Scientist: What is the starting design, and how does it sit? The target is a DUF7828 domain-containing protein from Enterobacterales: MKQKPVKNALIMFGSAYLVNAEEISPIFGKFYCFYCTSPMIYVCANESQKEHFVHDLTALTYQAADICPYLMPD

The binder is a nanobody, numbered sequentially along its chain: QVQLQESGGGLVQAGGSLRLSCAASGRTFGIFLMGWFRKAPGKEREFVAAINLSDGNTYYADSVKGRFAFSRDNAKNTVYLQMNSLKPEDTAVYYCVAYAMYRDSSGDPGIQAYWGQGTQVTVSS

Backbone model:
């Protein structure tokens, strides 16, 4: 399963919001995909990519794997 | 428990404008985000725009920045997408989406997405 980096995610921390990865620290709440609502992981910036989100592949639902445009079969 | 009613689609010439509307009704008190996705034939559904209802911050796909503008009616759960400088590539069915927080019977929090039925936008050359 390949995945595309995502710049925005839903965060749940008391309330819920759509956030950009550049606006938030990974120590806040839980993150979710705004398309399929499956859990996501914050990935810190490195030399080749800015901060972004990827799906937590260990927590994927079958529905998310089937419908989400940010997930691609190998 | 949430119903979305889209309107404002239609046929327009390239360079023209349309304004899409989406009204949320039903159990709307938990809605924190509303947005638009679009689906063109032969393509995957793609994100277009969204607005955080708590602070009014807006988010746009790179392909529509500078041409599309999101707004809302503060009195109701209604959002608008003003689409300017339309191109044939913008031809798609546009879907409104609303996201609501919920708690299940165990008290665990979650997010539920509600999707509209879509409105066709066709941009001719």
């Amino acid at each position: 399963m390949k995945q595309k980096p995502v710049k925005n995610a839903l965060i749940m921390f008391g309330s819920a919001y759509l956030v950009n990865a550049e606006e938030i620290s990974p120590i806040f709440g839980k993150f979710y995909c705004f398309y399929c609502t499956s859990p996501m992981i914050y990935v810190c910036a490195n030399e080749s990519q800015k901060e972004h989100f990827v799906h937590d592949l260990t927590a994927l639902t079958y529905q998310a794997a089937d419908i989400c445009p940010y997930l691609m079969p190998d | 428990q949430v119903q979305l009613q889209e309107s404002g689609g239609g046929l327009v010439q390239a360079g023209g404008s349309l304004r899409l509307s989406c009204a949320a009704s039903g159990r709307t008190f938990g809605i924190f985000l509303m947005g638009w996705f679009r689906k063109a034939p032969g393509k995957e559904r793609e994100f277009v725009a969204a607005i955080n209802l708590s602070d009014g911050n807006t988010y746009y796909a790179d392909s529509v920045k500078g041409r599309f503008a999101f707004s809302r009616d503060n009195a109701k759960n209604t959002v608008y997408l003003q689409m300017n400088s339309l191109k044939p590539e913008d031809t798609a069915v546009y879907y409104c989406v609303a996201y609501a927080m919920y708690r299940d019977s165990s008290g665990d929090p979650g997010i539920q997405a509600y999707w509209g039925q879509g409105t066709q936008v066709t941009v001719s050359s």

Colleague: All structures and binding outcomes here come from a prediction model, not from measurement. The binder's CDR1 and CDR2 loops lie along the target strand from Ala16 to Leu18, with binder Asn52 and Tyr59 hydrogen bonding to the Leu18 backbone. CDR3 covers target Leu10 and Met12, and joins the framework around a target loop bearing Phe34 and Tyr35. This design is our first reference.

Scientist: What happens in the binder's CDR3 with tyrosine 99 to valine and alanine 113 to arginine?

Colleague: Predicted affinity is essentially unchanged, so the reference stays. Val99 still touches target Phe34 but gives up the tyrosine's backbone hydrogen bond there and its contact with Leu10. Arg113 reaches further than alanine, packing against target Tyr35 and bonding to its backbone. The gains and losses may cancel.

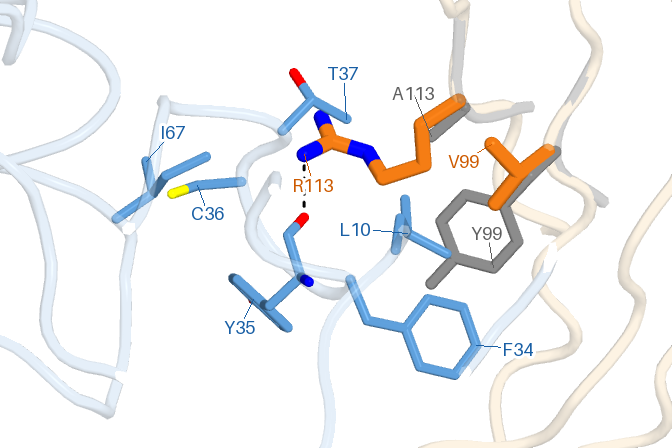
Tyrosine 99 to valine and alanine 113 to arginine near target Phe34 and Tyr35, with old side chains gray, new ones orange and target residues blue. Throughout, dashed lines are the polar contacts of just the one model drawn; the text counts only contacts that most of the models share.

Scientist: And phenylalanine 32 to aspartate with leucine 33 to isoleucine, in CDR1?

Colleague: That mutant is predicted to boost binding and becomes the reference. Phe32 lay against target Leu10, Ala16 and Tyr17; Asp32 sits by Ser15 and hydrogen bonds to the Ala16 backbone. Where Leu33 met only target Leu18, Ile33 also reaches Ala16, Tyr17 and Phe34. Binder Tyr59 gains a bond to target Glu23. A polar anchor beside a branched hydrophobic residue seems to suit this strand, though either mutation could be responsible.

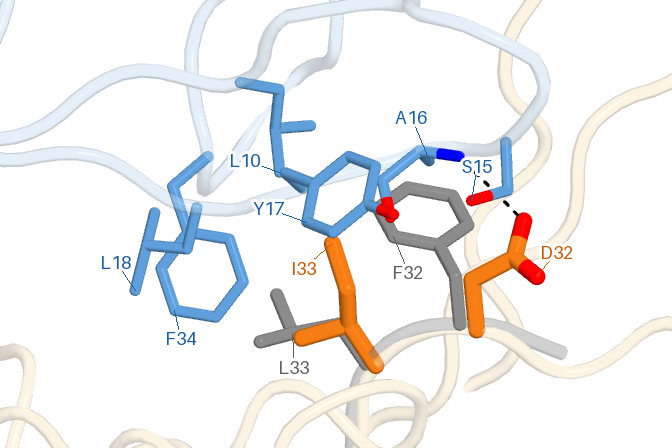
Phenylalanine 32 to aspartate and leucine 33 to isoleucine beside target Ser15 to Leu18.

Scientist: In CDR2, what about alanine 50 to proline and tyrosine 59 to valine?

Colleague: Predicted affinity falls sharply, and we keep the reference. Position 50 moves from target Phe34 to Leu18. Val59 loses all of tyrosine's contacts, including hydrogen bonds to target Leu18 and Glu23, probably because it is short and lacks a hydroxyl. New contacts elsewhere apparently cannot compensate.

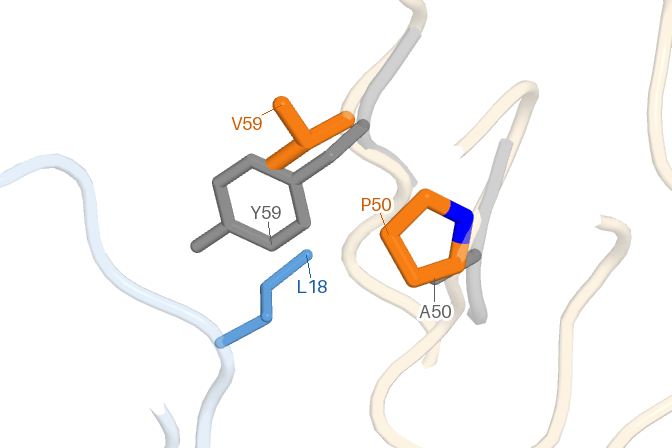
Alanine 50 to proline and tyrosine 59 to valine near target Leu18, with the old binder overlaid on the new pose.

Scientist: Suppose we combine tyrosine 99 to valine, serine 105 to proline and alanine 113 to arginine.

Colleague: Predicted affinity rises, and all three carry forward. Again Val99 keeps only target Phe34, while Arg113 engages Tyr35 and its backbone. Position 105 has no lasting target contact before or after. The same pair was neutral earlier, so the difference may come from the altered CDR1 or from proline stiffening CDR3.

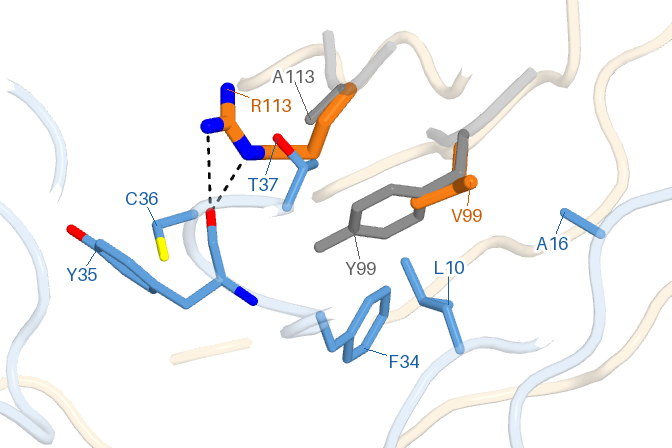
Tyrosine 99 to valine and alanine 113 to arginine around target Phe34, Tyr35 and Thr37.

Scientist: How about alanine 50 to valine, proline 109 to lysine and isoleucine 111 to asparagine?

Colleague: They are predicted to diminish binding greatly and are dropped. The model cannot place this mutant reliably, so its contacts are unknown. In the reference, Ala50 meets target Phe34, Pro109 grazes Met12, and Ile111 covers Leu10, Met12, Tyr32 and Thr37. Polar replacements plausibly suit that largely hydrophobic patch poorly.

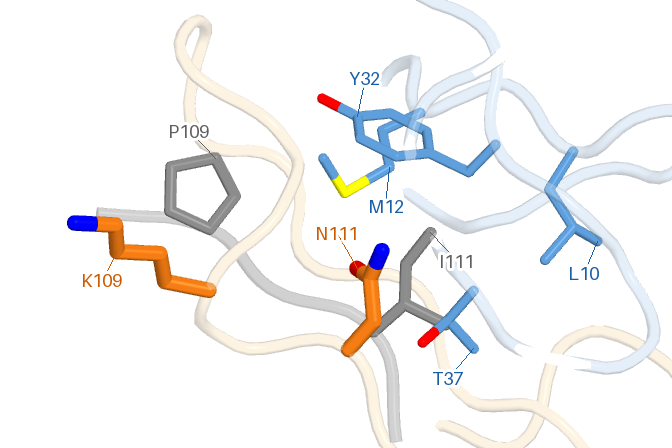
Proline 109 to lysine and isoleucine 111 to asparagine, overlaid on the reference pose near target Leu10, Met12 and Tyr32.

Scientist: What of tyrosine 59 to histidine, valine 99 to proline and isoleucine 111 to proline?

Colleague: Predicted affinity falls, so the reference holds. His59 preserves the bond to the target's Leu18 backbone but loses Glu23. Pro99 adds target Leu10, whereas Pro111 abandons isoleucine's patch and only brushes Thr37. Those losses may outweigh the gain.

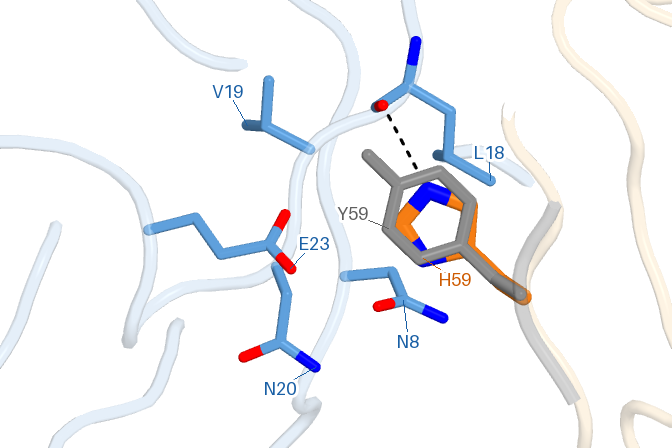
Tyrosine 59 to histidine beside target Leu18, Asn20 and Glu23.

Scientist: And valine 97 to tyrosine with alanine 100 to glycine, in CDR3?

Colleague: The pair is predicted to boost binding, giving a new reference. Val97 touched only target Phe34. Tyr97 packs against both Phe34 and Tyr35 and hydrogen bonds to their backbones, a natural use of a ring tipped with a hydroxyl. Position 100 stays clear of the target, making tyrosine the likelier cause, although glycine could affect the loop's shape.

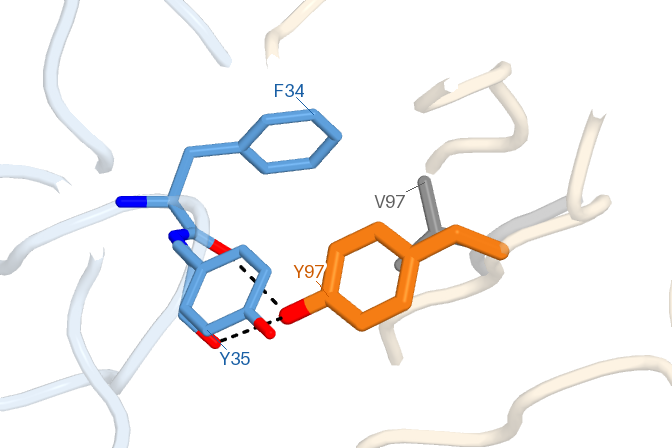
Valine 97 to tyrosine against target Phe34 and Tyr35.

Scientist: What do glycine 110 to alanine and arginine 113 to phenylalanine do?

Colleague: Predicted affinity drops steeply, and neither is kept. Ala110 loses glycine's faint touch on target Met12. Phe113 contacts target Leu10, Phe34, Tyr35 and Thr37, but cannot make arginine's hydrogen bond to the Tyr35 backbone. Binder Ile33 and Ala50 also lose target Phe34, suggesting the added packing disturbs the fit.

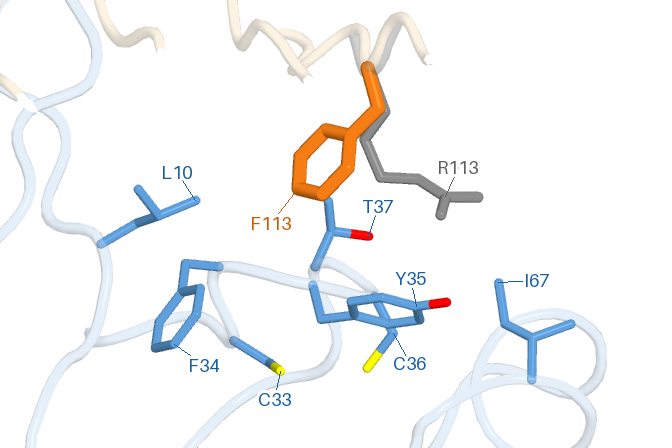
Arginine 113 to phenylalanine among target Leu10, Phe34, Tyr35 and Thr37.

Scientist: And valine 99 to isoleucine with glycine 110 to asparagine?

Colleague: Predicted binding stays about level, as does the choice of reference. Ile99 meets target Leu10 and Phe34, just as valine now does. Asn110 loses the faint Met12 contact, and binder Ile111 leaves target Leu10. Both mutations seem tolerated without adding anything.

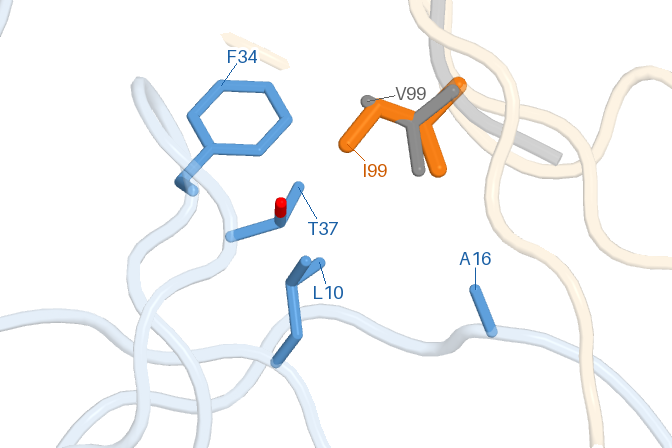
Valine 99 to isoleucine near target Leu10 and Phe34.

Scientist: Take asparagine 52 to methionine, glycine 110 to phenylalanine and arginine 113 to valine.

Colleague: This mutant is predicted to diminish binding severely and is set aside. Met52 still lies against target Tyr17 and Leu18, Phe110 merely grazes Met12, and Val113 retains only Thr37. Hydrogen bonds to the target's Leu18 and Tyr35 backbones disappear. Hydrophobic side chains cannot supply them, which may explain the loss.

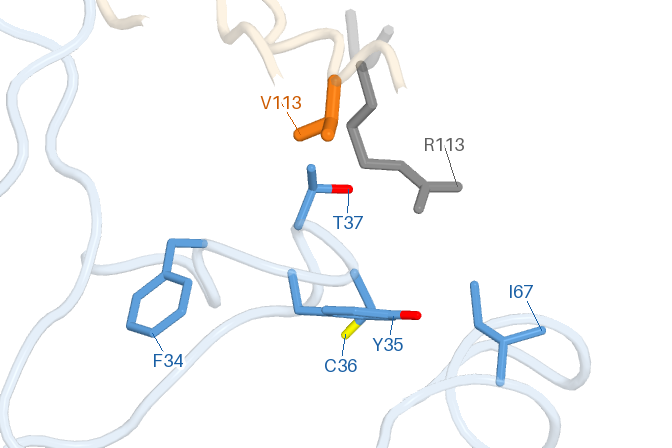
Arginine 113 to valine near target Tyr35, Cys36 and Thr37.

Scientist: What about isoleucine 33 to alanine, asparagine 57 to aspartate and tyrosine 97 to serine?

Colleague: Predicted affinity falls, leaving the reference in place. Ala33 loses the target strand and scarcely reaches Phe34. Ser97 has a hydroxyl but seems too short for tyrosine's bonds to the target loop. Asn57 was peripheral, and Asp57 puts a negative charge near target Glu23. Each could contribute.

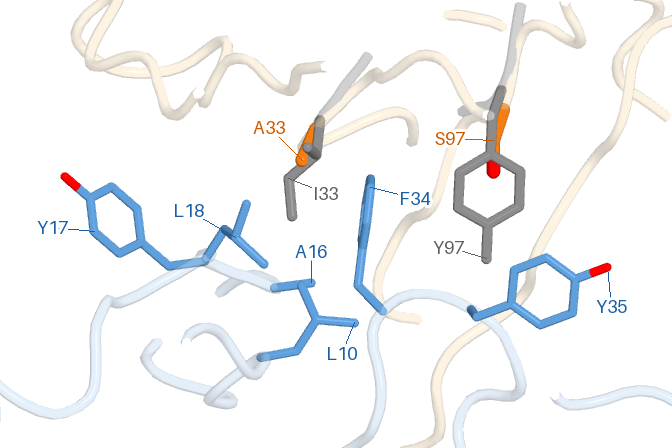
Isoleucine 33 to alanine and tyrosine 97 to serine near target Leu18, Phe34 and Tyr35.

Scientist: And asparagine 52 to glutamine with valine 99 to leucine?

Colleague: Despite the similar chemistry, predicted affinity falls a long way, so both are discarded. Gln52 keeps the bond to the target's Leu18 backbone and adds one to Ala16, but stops packing on Leu18. Binder Asp55 loses its hydrogen bond and packing with target Tyr17. Leu99 has the same partners as valine. Longer side chains may shift the fit, though the contacts don't fully explain so large a drop.

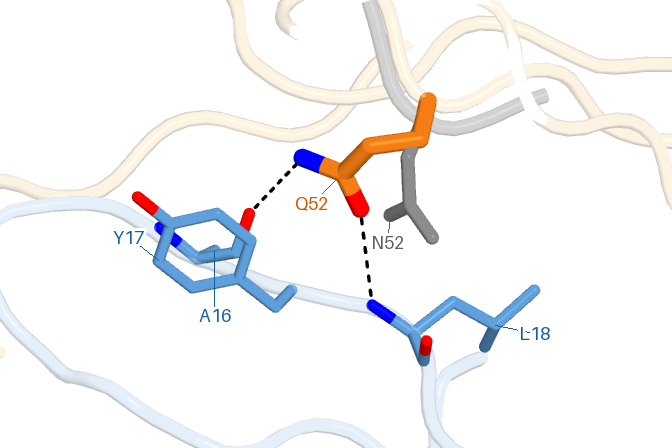
Asparagine 52 to glutamine along target Ala16, Tyr17 and Leu18.

Scientist: How do alanine 50 to valine, aspartate 55 to serine and valine 99 to alanine fare?

Colleague: They are predicted to diminish binding markedly; the reference stands. Val50 trades target Phe34 for Leu18, as proline did, hinting that there is little room here. Ser55 loses target Tyr17, and Ala99 loses Leu10 and Phe34, presumably for lack of reach.

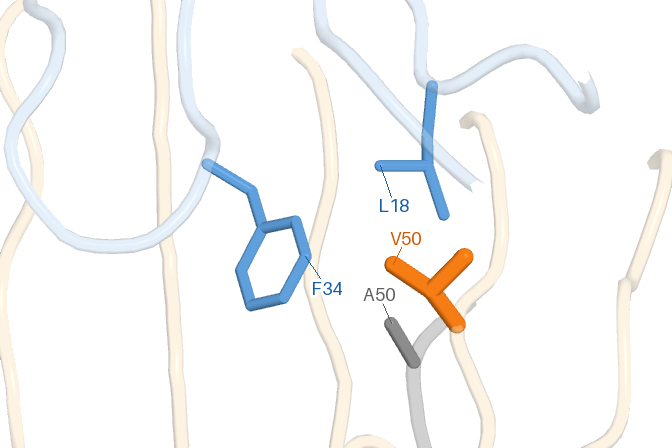
Alanine 50 to valine near target Leu18 and Phe34.

Scientist: What about isoleucine 33 to phenylalanine and tyrosine 59 to leucine?

Colleague: Predicted affinity plunges, and we retain the reference. No dependable pose emerges. A ring may crowd the space Ile33 fills between the target strand and Phe34, and leucine's side chain cannot reproduce tyrosine's hydrogen bonding near target Leu18 and Glu23.

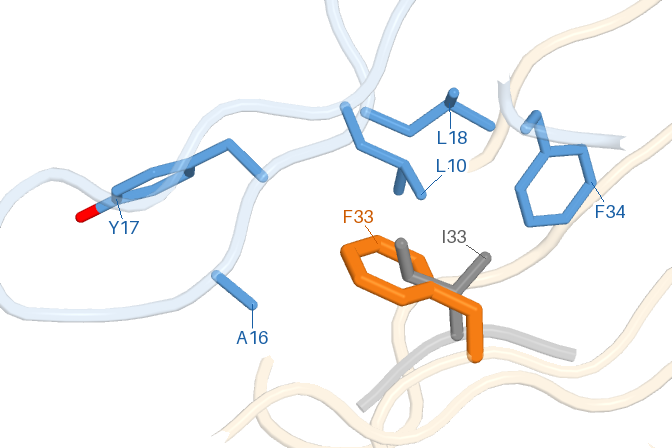
Isoleucine 33 to phenylalanine near target Ala16, Leu18 and Phe34.

Scientist: And asparagine 52 to tyrosine with tyrosine 97 to lysine?

Colleague: The pair is predicted to diminish binding heavily and goes no further. Its placement is uncertain too. Tyrosine may be too bulky where Asn52 bonds to target Leu18, while lysine brings a charge and no ring to target Phe34 and Tyr35.

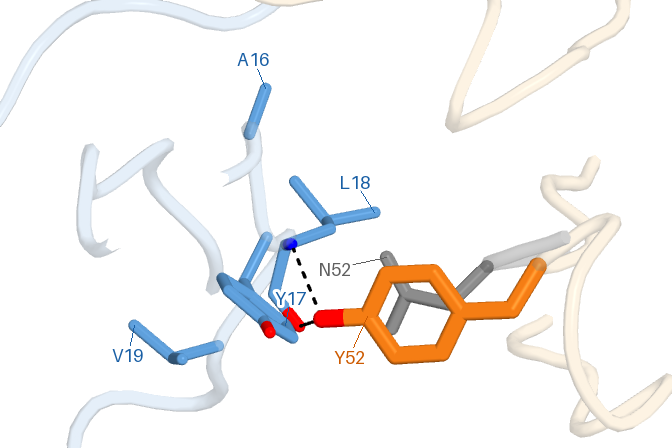
Asparagine 52 to tyrosine beside target Tyr17 and Leu18.

Scientist: Consider tyrosine 59 to asparagine and arginine 113 to tryptophan.

Colleague: Predicted affinity is far lower, so the reference remains. Asn59 bonds to target Asn8 instead of Leu18 and Glu23, and covers less of the strand. Trp113 keeps only target Thr37. Both it and binder Tyr97 lack the former bonds to the Tyr35 backbone, and a new bond from binder Arg45 to that residue seems insufficient.

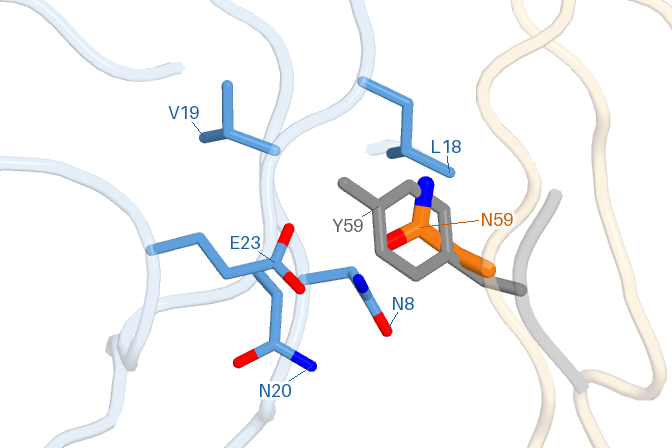
Tyrosine 59 to asparagine near target Asn8, Leu18 and Glu23.

Scientist: What happens with aspartate 32 to valine and aspartate 55 to tryptophan?

Colleague: Predicted affinity falls substantially, and neither carries forward. Val32 still touches target Ala16 but loses its backbone bond and Ser15. Trp55 rests on target Tyr17 without aspartate's hydrogen bond. Packing alone appears a poor substitute for these polar contacts.

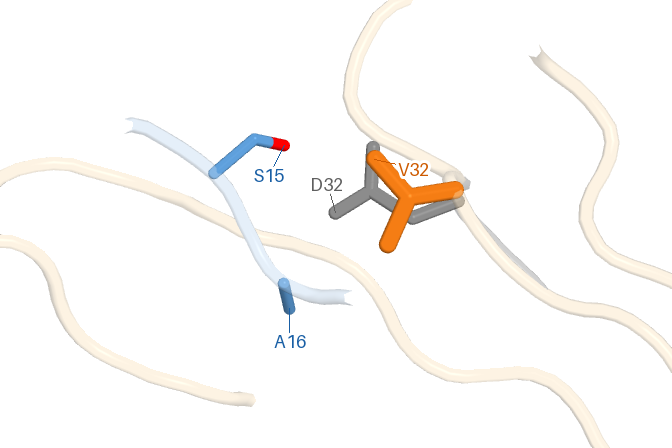
Aspartate 32 to valine beside target Ser15 and Ala16.

Scientist: And aspartate 32 to asparagine, isoleucine 33 to arginine and arginine 113 to isoleucine?

Colleague: This mutant is predicted to diminish binding drastically and is not adopted. Without a trustworthy pose, I can only infer why. Arg33 would put a charge against hydrophobic target Leu18 and Phe34, and Ile113 would forfeit the Tyr35 bond. Asn32 might still bond to target Ala16, but its effect cannot be separated.

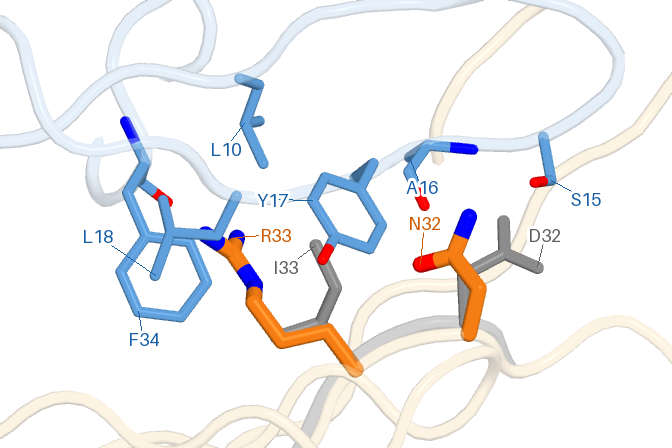
Aspartate 32 to asparagine and isoleucine 33 to arginine, overlaid on the reference pose near target Ala16, Leu18 and Phe34.

Scientist: Which design is best overall?

Colleague: The current reference, carrying Asp32, Ile33, Tyr97, Val99, Gly100, Pro105 and Arg113. Its modelled interface is confident, and its predicted affinity is far above the starting design's: QVQLQESGGGLVQAGGSLRLSCAASGRTFGIDIMGWFRKAPGKEREFVAAINLSDGNTYYADSVKGRFAFSRDNAKNTVYLQMNSLKPEDTAVYYCYAVGMYRDPSGDPGIQRYWGQGTQVTVSS

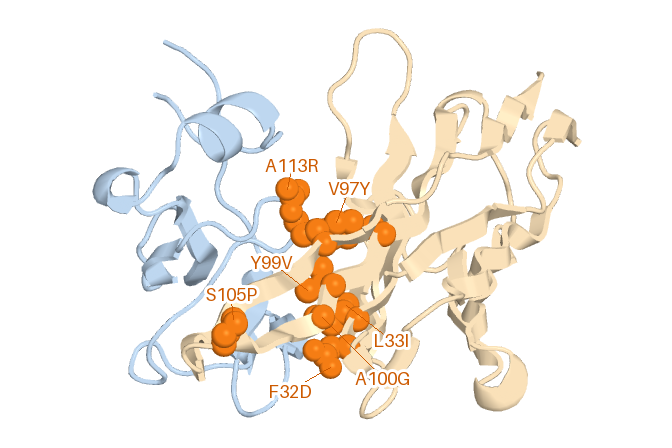
The final complex, with the target pale blue, the binder pale orange and side chains that differ from the start as orange spheres.

Scientist: So what does this target want from a binder?

Colleague: The predictions favor hydrogen bonds to its backbone, supported by closely fitted hydrophobic packing. Along the target strand, that means compact polar Asp32 and Asn52 bonding to Ala16 and Leu18, Asp55 meeting Tyr17, and Tyr59 spanning Leu18 to Glu23. At the target's Phe34 and Tyr35 loop, it means long hydrogen bond donors, Tyr97 and Arg113, backed by framework Phe37, Arg45, Phe47 and Trp115.

Between these anchors, they favor isoleucine at binder positions 33 and 111, small alanine at 50, and valine or isoleucine at 99. They disfavor replacing the polar anchors with hydrophobic residues, enlarging 50 or 52, shortening 59 or 97, and placing charge against the hydrophobic patches or acid beside target Glu23. Since the mutations came in groups, each single-position preference remains an inference.